The starting design was a 113-residue nanobody modelled against a largely helical patch of a bacterial nucleotidyltransferase domain-containing protein. Every structure and outcome described here was computed, and none comes from an experiment.

Target sequence: MNRQDAKSAKKKISKRTPAVREARAIYTAPRSFPWMPITDEKIQQAAQKIANAAHPEKIILFGSFAYGTPTPDSDVDFFVVMKSRKLIRKRMMDLSDILDPRPFPVDIITRTPAELTHRLEIGDCFFKEIVNKGKVLYERRTS

Starting nanobody: DVQLQASGGGSVQAGGSLRLSCVASQNIEDINVLGWYRQVPGSQRERVALIAQNYKHYAGSVEGRFTISRDNAKNSIYLQMNNLKPEDSAVYYCRAKKDGVYWGQGTQVTVSS

The predicted pose of the binder on its target:
């Protein structure tokens, strides 16, 4: 699985303190984007936006921001457990649209409870890691 | 290999409660996915509940009445069964999924009306 480890900093578009008068220090494009730093608070706010619009059962943070070492090129990885009768591609498009415009690079995957439980029962290593090591950002309360 | 020892079955009147226990021979933090299944003679085993660190799932027929839990310090999972019904009568098995599938021996639950 390879998506975008090659896209390095090509932007000076991130605006750091524009009042700084550094004569020549800034010709190298640092890995500093408008969304950096990606803090736990910003991640939680994005999860809450998904929760408010999609009403999922659970949102779990996984990948480098949950149990790895994130780099400036890392996406924030969300796993959304929600009931749905739509095809998975439509579900993923709907979830992506909720965060548009994106506050930072994000990757969203989704499964219904039935789909997820099946993957866990057969020992799917990807989903096992998410539900055992991931950080729960949202869980629906019983009404 | 993971060895699982289930216990806590017995006979109870409808509306009663039982608590099943399953002790693993290995640290259950390393097992990752455990569950309770049940079987009535002549039928396939059916999943009753599944547990991972941050996720639980219940069969619809037991949701709201049964609670799965884990205690890592005791290498155990539990099934608290409340408001038992005659249709809950079965042999209950615990299951671990790690590098393979491992089953405990069964413990009989009998619910009389």
């Amino acid at each position: 699985m390879n998506r975008q480890d090659a896209k390095s900093a090509k932007k000076k578009i991130s605006k750091r303190t524009p009042a700084v008068r550094e004569a020549r220090a800034i010709y190298t494009a640092p890995r500093s984007f408008p969304w950096m730093p990606i803090t736990d608070e910003k991640i939680q706010q994005a999860a809450q936006k998904i929760a408010n619009a999609a009403h999922p059962e659970k949102i779990i943070l996984f990948g480098s921001f949950a149990y790895g070492t994130p780099t400036p090129d890392s996406d924030v990885d969300f796993f959304v457990v929600m009931k749905s009768r739509k095809l998975i591609r439509k579900r993923m498009m709907d979830l992506s649209d909720i965060l548009d415009p994106r506050p930072f690079p994000v990757d969203i995957i989704t499964r219904t409870p039935a789909e997820l439980t099946h993957r866990l029962e057969i020992g799917d290593c990807f989903f096992k890691e998410i539900v055992n090591k991931g950080k729960v950002l949202y869980e629906r309360r019983t009404s | 290999d993971v060895q699982l020892q289930a216990s806590g079955g017995g006979s109870v009147q409808a509306g009663g409660s039982l608590r099943l226990s399953c002790v693993a021979s290995q640290n259950i933090e390393d097992i990752n996915v455990l569950g309770w299944y049940r079987q009535v003679p002549g039928s396939q085993r059916e999943r009753v509940a599944l547990i991972a660190q941050n996720y639980k799932h219940y069969a619809g027929s037991v949701e709201g009445r049964f609670t799965i839990s884990r205690d890592n310090a005791k290498n155990s999972i539990y099934l608290q069964m409340n408001n038992l019904k005659p249709e809950d009568s079965a042999v209950y098995y615990c299951r671990a999924k790690k590098d393979g599938v491992y089953w405990g021996q069964g413990t009989q639950v009998t619910v009389s009306s």

Residues are numbered sequentially along each chain, not by an antibody scheme. The nanobody's CDR2 formed much of the interface: A52, Q53 and N54 gathered around target V131 and N132, while L50, Y55 and H57 lay along the helix running from target P113 to E121. Framework residues Y37 and R47 joined R95 of CDR3 in holding target E121. Binder N32, V33 and K97 touched target N132, K128 and G123, respectively.

## Variant 1: N54F

With N54F in CDR2, predicted affinity was far lower than for the starting design. The asparagine had hydrogen-bonded to the backbone of target V131 and G134 and rested against V136, whereas the variant could not be placed reliably on the target. A rigid aromatic ring may be too bulky so close to the target's main chain.

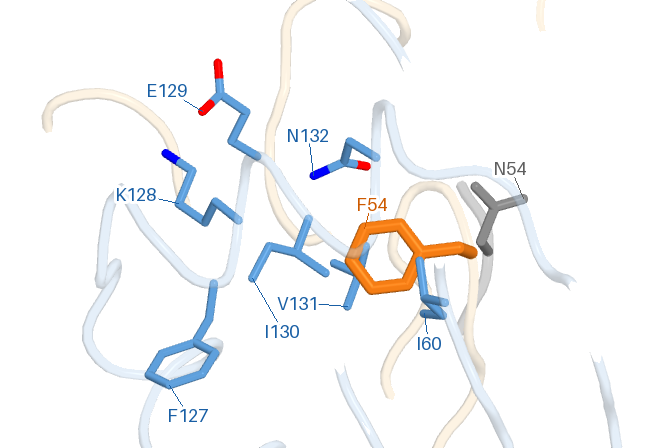
N54F laid onto the earlier pose, with the old side chain gray, the new one orange and target residues, including I60 and V131, blue. In every panel, a dashed line is a polar contact in that particular model; a bond that most other predictions lack is treated as absent in the text.

## Variant 2: N32D

The CDR1 mutation N32D was computed to be highly unfavorable in the starting design. The original amide leaned on target N132; with aspartate, no dependable binding position emerged. The swap adds a negative charge while preserving shape, and the old contact does not explain why it cost so much in this sequence.

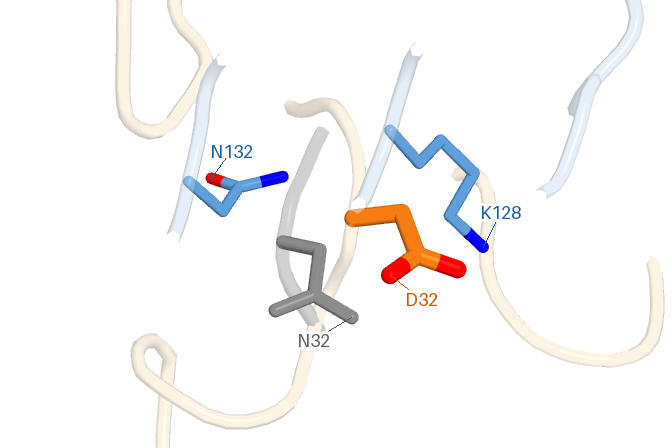
N32D overlaid on the earlier pose, beside target K128 and N132.

## Variant 3: N32S

N32S, at the same position, was strongly disfavored by the calculation. Serine is neutral and shorter than the asparagine that touched target N132, and it too left the binding position uncertain. Added charge therefore could not account for both results.

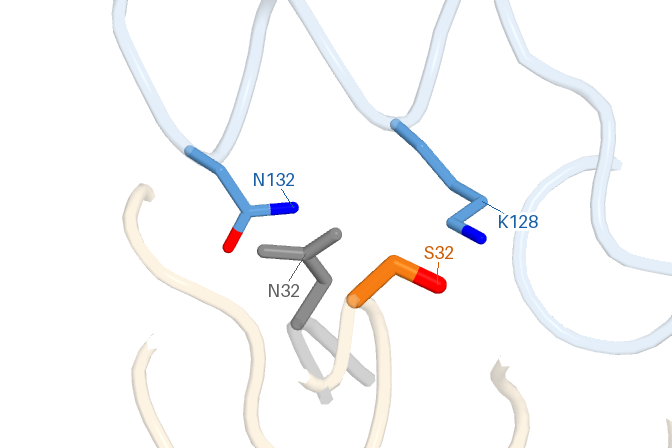
N32S placed on the earlier pose, with target K128 and N132.

## Variant 4: R95V

In CDR3, R95V was predicted to be very harmful, so the starting design remained the running best. The arginine had hydrogen-bonded to the backbone of target E121, and the variant yielded no trustworthy complex. Valine has neither the reach nor a side-chain donor for that bond, which may explain the loss.

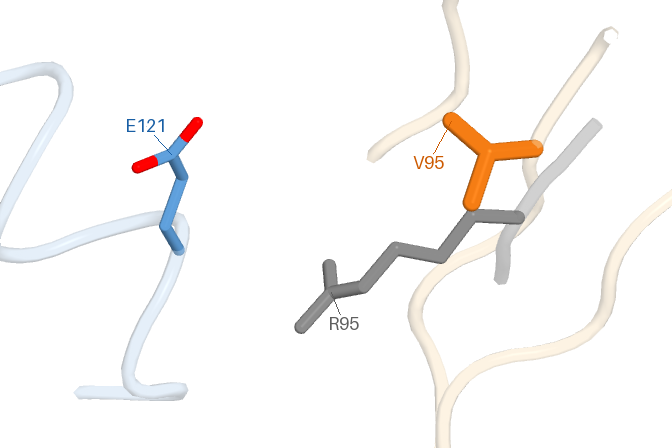
R95V and target E121.

## Variant 5: H57S

Predicted affinity was higher with H57S in CDR2, and this variant became the running best. Histidine had rested against target P113 and T117. Serine gave up the proline contact but stayed against T117 and formed a hydrogen bond with it.

Elsewhere, backbone hydrogen bonds appeared between binder N32 and target N132, and between binder K98 and target K128. A small hydroxyl side chain is a natural partner for threonine, and it may have let the whole nanobody settle more closely.

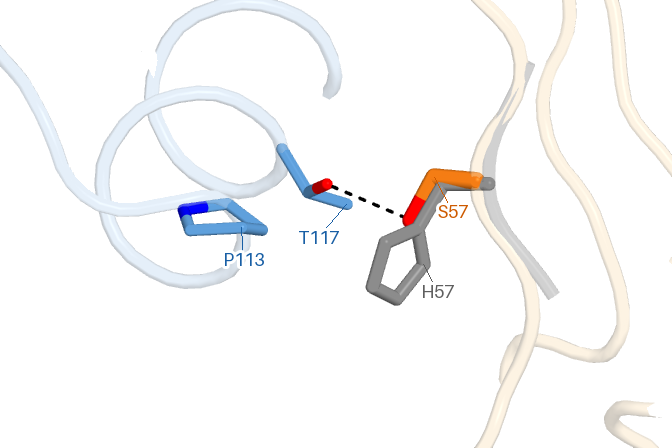
H57S beside target P113 and T117.

## Variant 6: K97N

Added on top of H57S, the CDR3 mutation K97N was computed to be favorable and was carried forward. The lysine had lain against target G123, while the asparagine hydrogen-bonded to target K128. The benefit could come from that bond, from removing a positive charge near a target lysine, or from both.

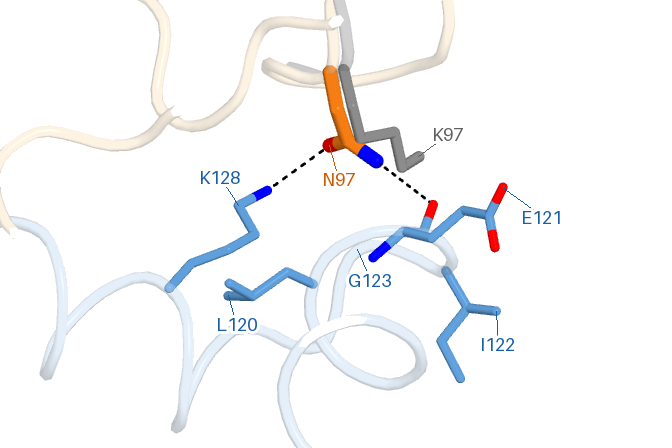
K97N with target G123, K128 and neighboring residues.

## Variant 7: Q53W

The calculation heavily disfavored Q53W in CDR2. Tryptophan still touched target N132 but lacked the backbone hydrogen bond that glutamine had made there. The backbone bonds from binder N32 to target N132 and from binder N54 to target K58 also disappeared, as did the contact of binder A52 with target V131. Making room for the large ring probably disturbed the surrounding loops.

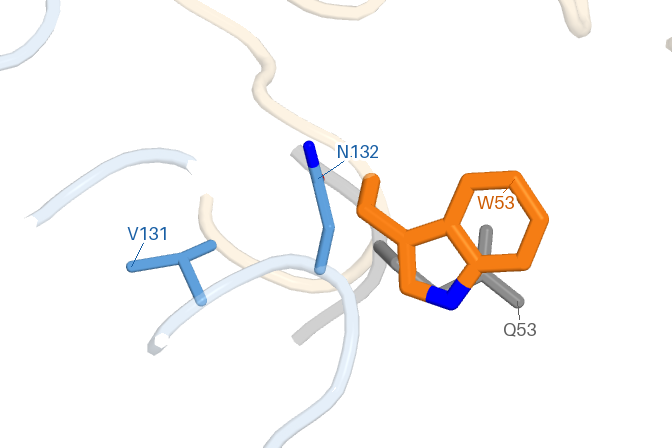
Q53W next to target V131 and N132.

## Variant 8: A52Y

A52Y, also in CDR2, gave lower predicted affinity than the running best. Alanine had touched only target V131, whereas tyrosine spread across L120, K128, V131 and N132 and hydrogen-bonded to the K128 backbone.

However, binder N32 and Q53 lost their backbone bonds to target N132, and binder N54 lost its bond to target K58. A different hydrogen bond between Q53 and N132 apparently did not compensate. A residue can enlarge its own footprint at its neighbors' expense.

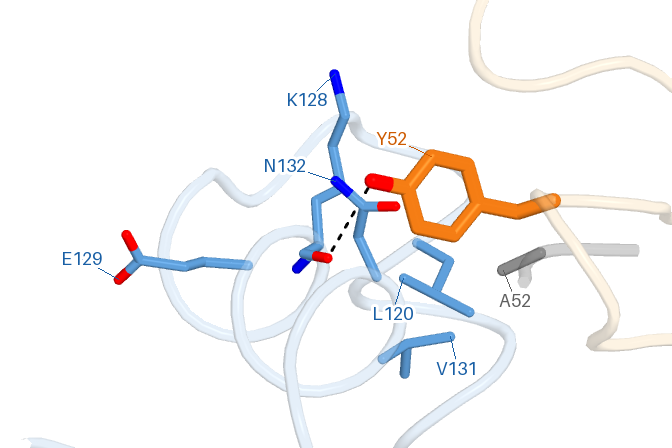
A52Y among target L120, K128, V131 and N132.

## Variant 9: V33T

In CDR1, V33T was computed to be strongly unfavorable. Valine in the running best lay against both target L120 and K128, but threonine kept only L120. The two side chains have nearly the same shape, so the likely problem was placing a hydroxyl where a methyl had suited the leucine and the lysine's hydrocarbon stem.

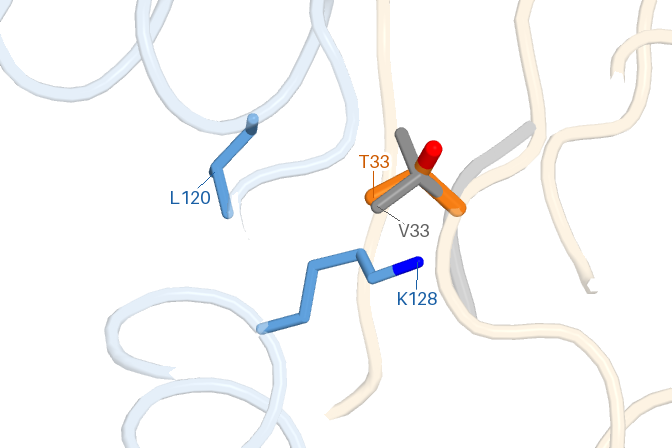
V33T with target L120 and K128.

## Variant 10: Q53Y

Predicted affinity was much lower with Q53Y. Tyrosine reached target K128 and V131 as well as N132, but the position's backbone hydrogen bond to N132 was gone. Binder N32, A52 and N54 lost the same interactions as they had with tryptophan, suggesting that aromatic bulk here disrupts the local backbone fit.

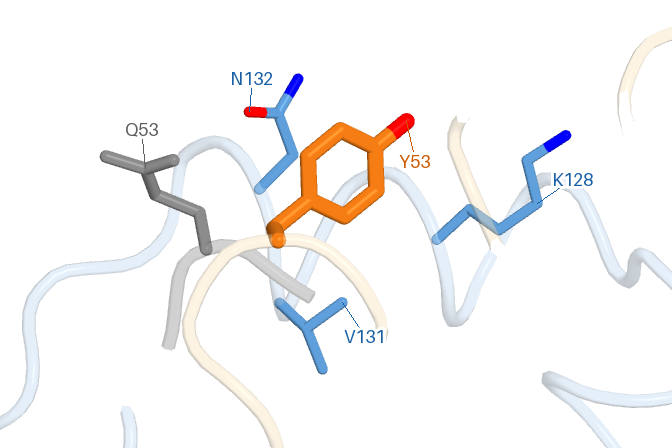
Q53Y near target K128, V131 and N132.

## Variant 11: S57M

S57M was predicted to be very harmful, and serine stayed in the running best. Methionine remained against target T117 without hydrogen-bonding to it, and binder L50 lost touch with target E121. Together with the earlier histidine, this points to a preference for a small polar side chain at position 57.

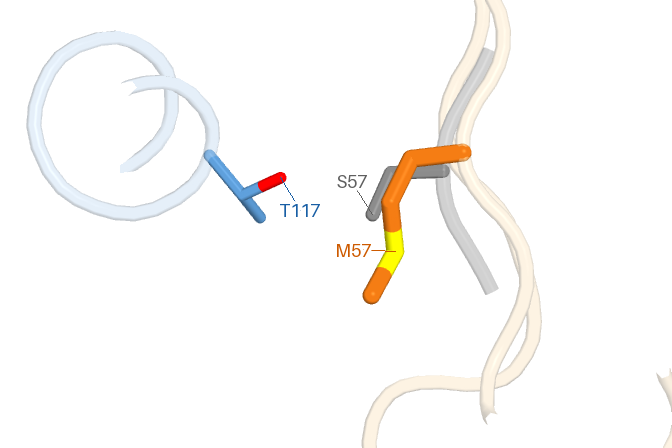
S57M beside target T117.

## Variant 12: N97G

The calculation disfavored N97G in CDR3. Asparagine's hydrogen bond to target K128 vanished, and glycine made no lasting contact with the target. This suggests that asparagine offered more than the absence of lysine's charge, although glycine may also have loosened the loop.

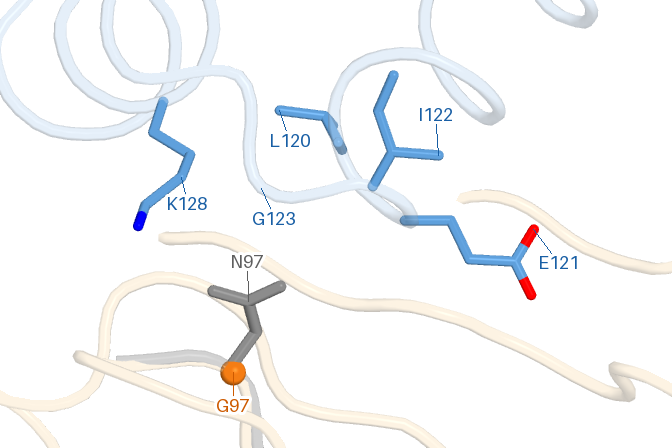
N97G with target K128 and the stretch from L120 to G123.

## Variant 13: N54R

N54R in CDR2 left predicted affinity far lower than that of the running best. Arginine preserved asparagine's backbone bonds with target K58 and V131, touched more of the stretch from V131 to V136, and hydrogen-bonded to the backbone of N132 and G134. These contacts do not explain the drop. One possibility is that a long, positively charged side chain is costly near target K58 and K133.

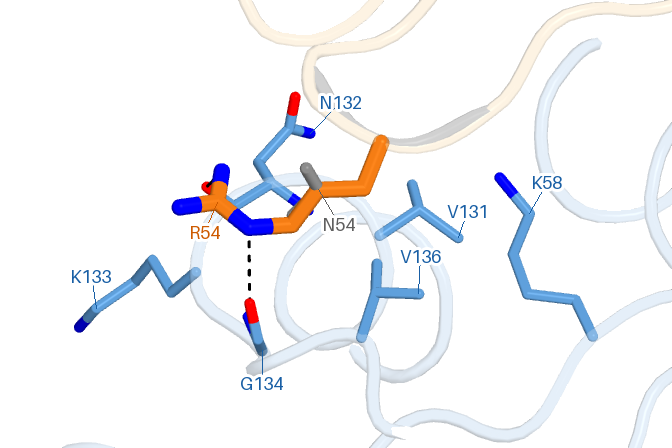
N54R alongside target K58, V131, N132, K133, G134 and V136.

## Variant 14: N32D

Made in the design carrying H57S and K97N, N32D was predicted to be helpful and joined the running best. By this stage binder N32 lay against target K128 and had a backbone hydrogen bond to target N132. Aspartate kept both and added a salt bridge to K128, while binder L50 gained contact with target T117.

This same mutation had been highly unfavorable in the starting design. The intervening mutations may have positioned CDR1 so that the charge had a partner, though neither was tested alone with it.

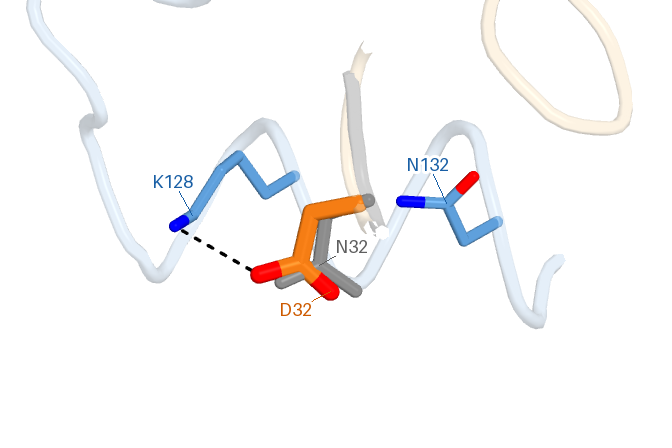
N32D with target K128 and N132.

## Variant 15: V33T

With D32 now next door, V33T was computed to be unfavorable. Threonine again kept valine's contact with target L120 and lost the one with K128. Binder L50 also traded target T117 and E121 for L120. The penalty was smaller than before, but both backgrounds favored the nonpolar side chain.

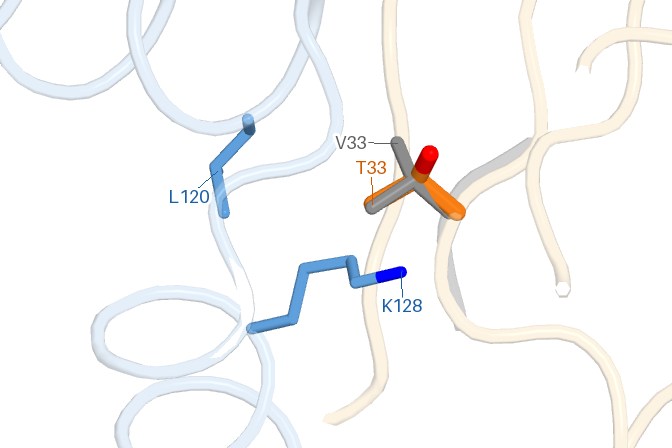
V33T beside target L120 and K128.

## Variant 16: Y55I

Y55I in CDR2 resulted in lower predicted affinity. Tyrosine had set its ring against target L116, L120 and V131 and hydrogen-bonded to the P113 backbone. With isoleucine the nanobody shifted, and the new side chain met target K58, V81, P113 and L116.

Binder Q53 picked up hydrogen bonds to target K58 and V131, but binder D32, V33 and Y37 lost interactions with target N132, K128 and E121, respectively. Tyrosine seems to help set the position of the whole binder.

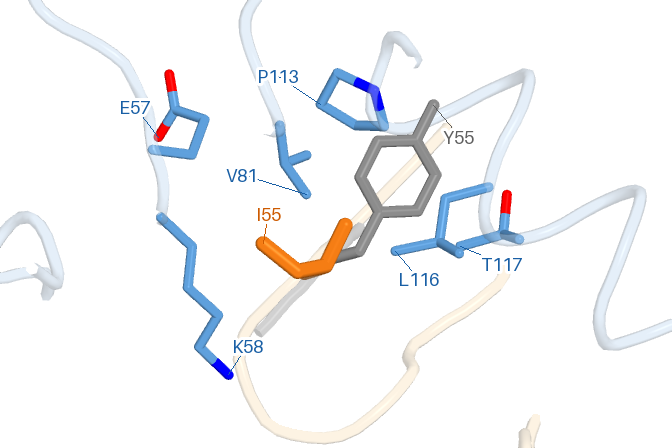
Y55I with the old binder laid onto the new pose, near target K58, V81, P113 and L116.

## Variant 17: Y55L

Y55L was strongly disfavored by the calculation. In place of tyrosine's well-defined seat on the target helix, the leucine variant had no reliable placement. Neither aliphatic replacement matched tyrosine, so hydrophobicity alone appears insufficient here, though these variants do not separate the value of the ring from that of its hydroxyl.

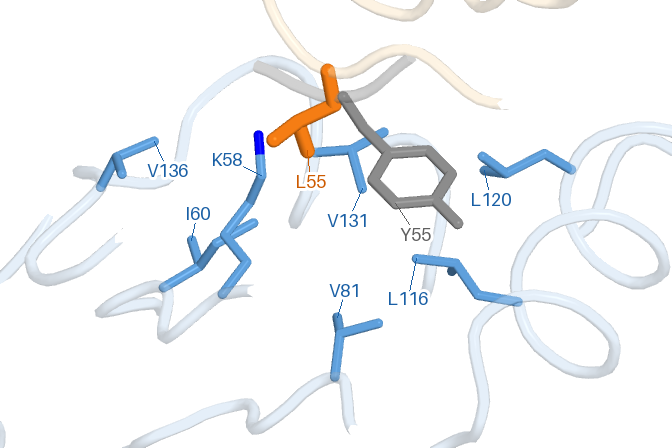
Y55L superimposed on the earlier pose, with target residues including L116, L120 and V131.

## Variant 18: N54L

N54L in CDR2 was favored by the calculation and became the running best. Leucine gave up asparagine's side-chain hydrogen bonds to the backbone of target V131 and G134 but retained the main-chain bonds with K58 and V131. It also nestled against target I60, V131 and G134 in addition to V136.

The site thus appears to reward a medium-sized nonpolar residue. Phenylalanine was probably too bulky, and arginine too long or too charged.

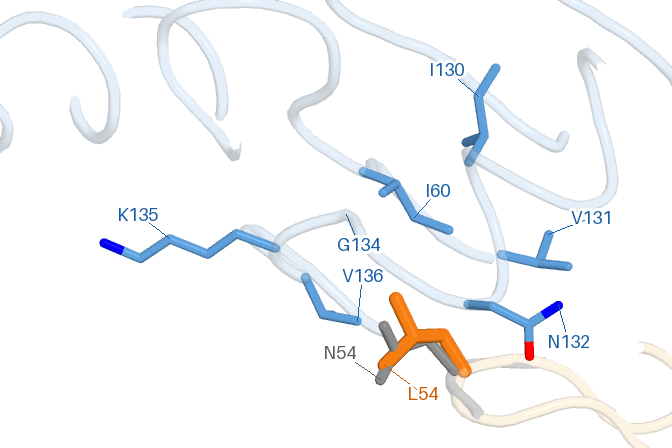
N54L among target I60, V131, G134 and V136.

## What this target wants from a binder

The best design overall combined N32D, N54L, H57S and K97N, and its predicted affinity was far higher than that of the starting design, with a confidently modelled interface.

Final nanobody: DVQLQASGGGSVQAGGSLRLSCVASQNIEDIDVLGWYRQVPGSQRERVALIAQLYKSYAGSVEGRFTISRDNAKNSIYLQMNNLKPEDSAVYYCRANKDGVYWGQGTQVTVSS

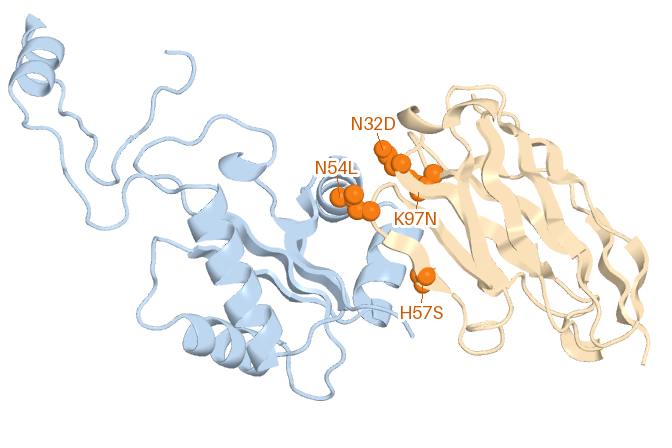
The whole final complex, with the target pale blue, the binder pale orange and the side chains that differ from the start as orange spheres.

The predictions favor a hydrophobic center built on CDR2. That means tyrosine at binder position 55, against target L116, L120 and V131, and leucine at 54, against target I60, V131 and V136. Beside them, the binder does best with a small alanine at 52 and a nonpolar valine at 33.

Around this center, the favored side chains are compact and polar: serine at binder position 57 for target T117, and asparagine at 97 and aspartate at 32 for target K128. The aspartate was helpful only once the other two were present. Binder Y37, R47 and R95 held target E121 in both the starting and final designs, although only R95 was probed.

The calculations argue against aromatic rings at binder positions 52 to 54, arginine at 54, aliphatic replacements at 55, longer side chains at 57, a hydroxyl at 33, and removing the hydrogen-bonding side chains at 95 or 97. They favor preserving the backbone hydrogen bonds with target K58, V131 and N132 over adding contact at their expense.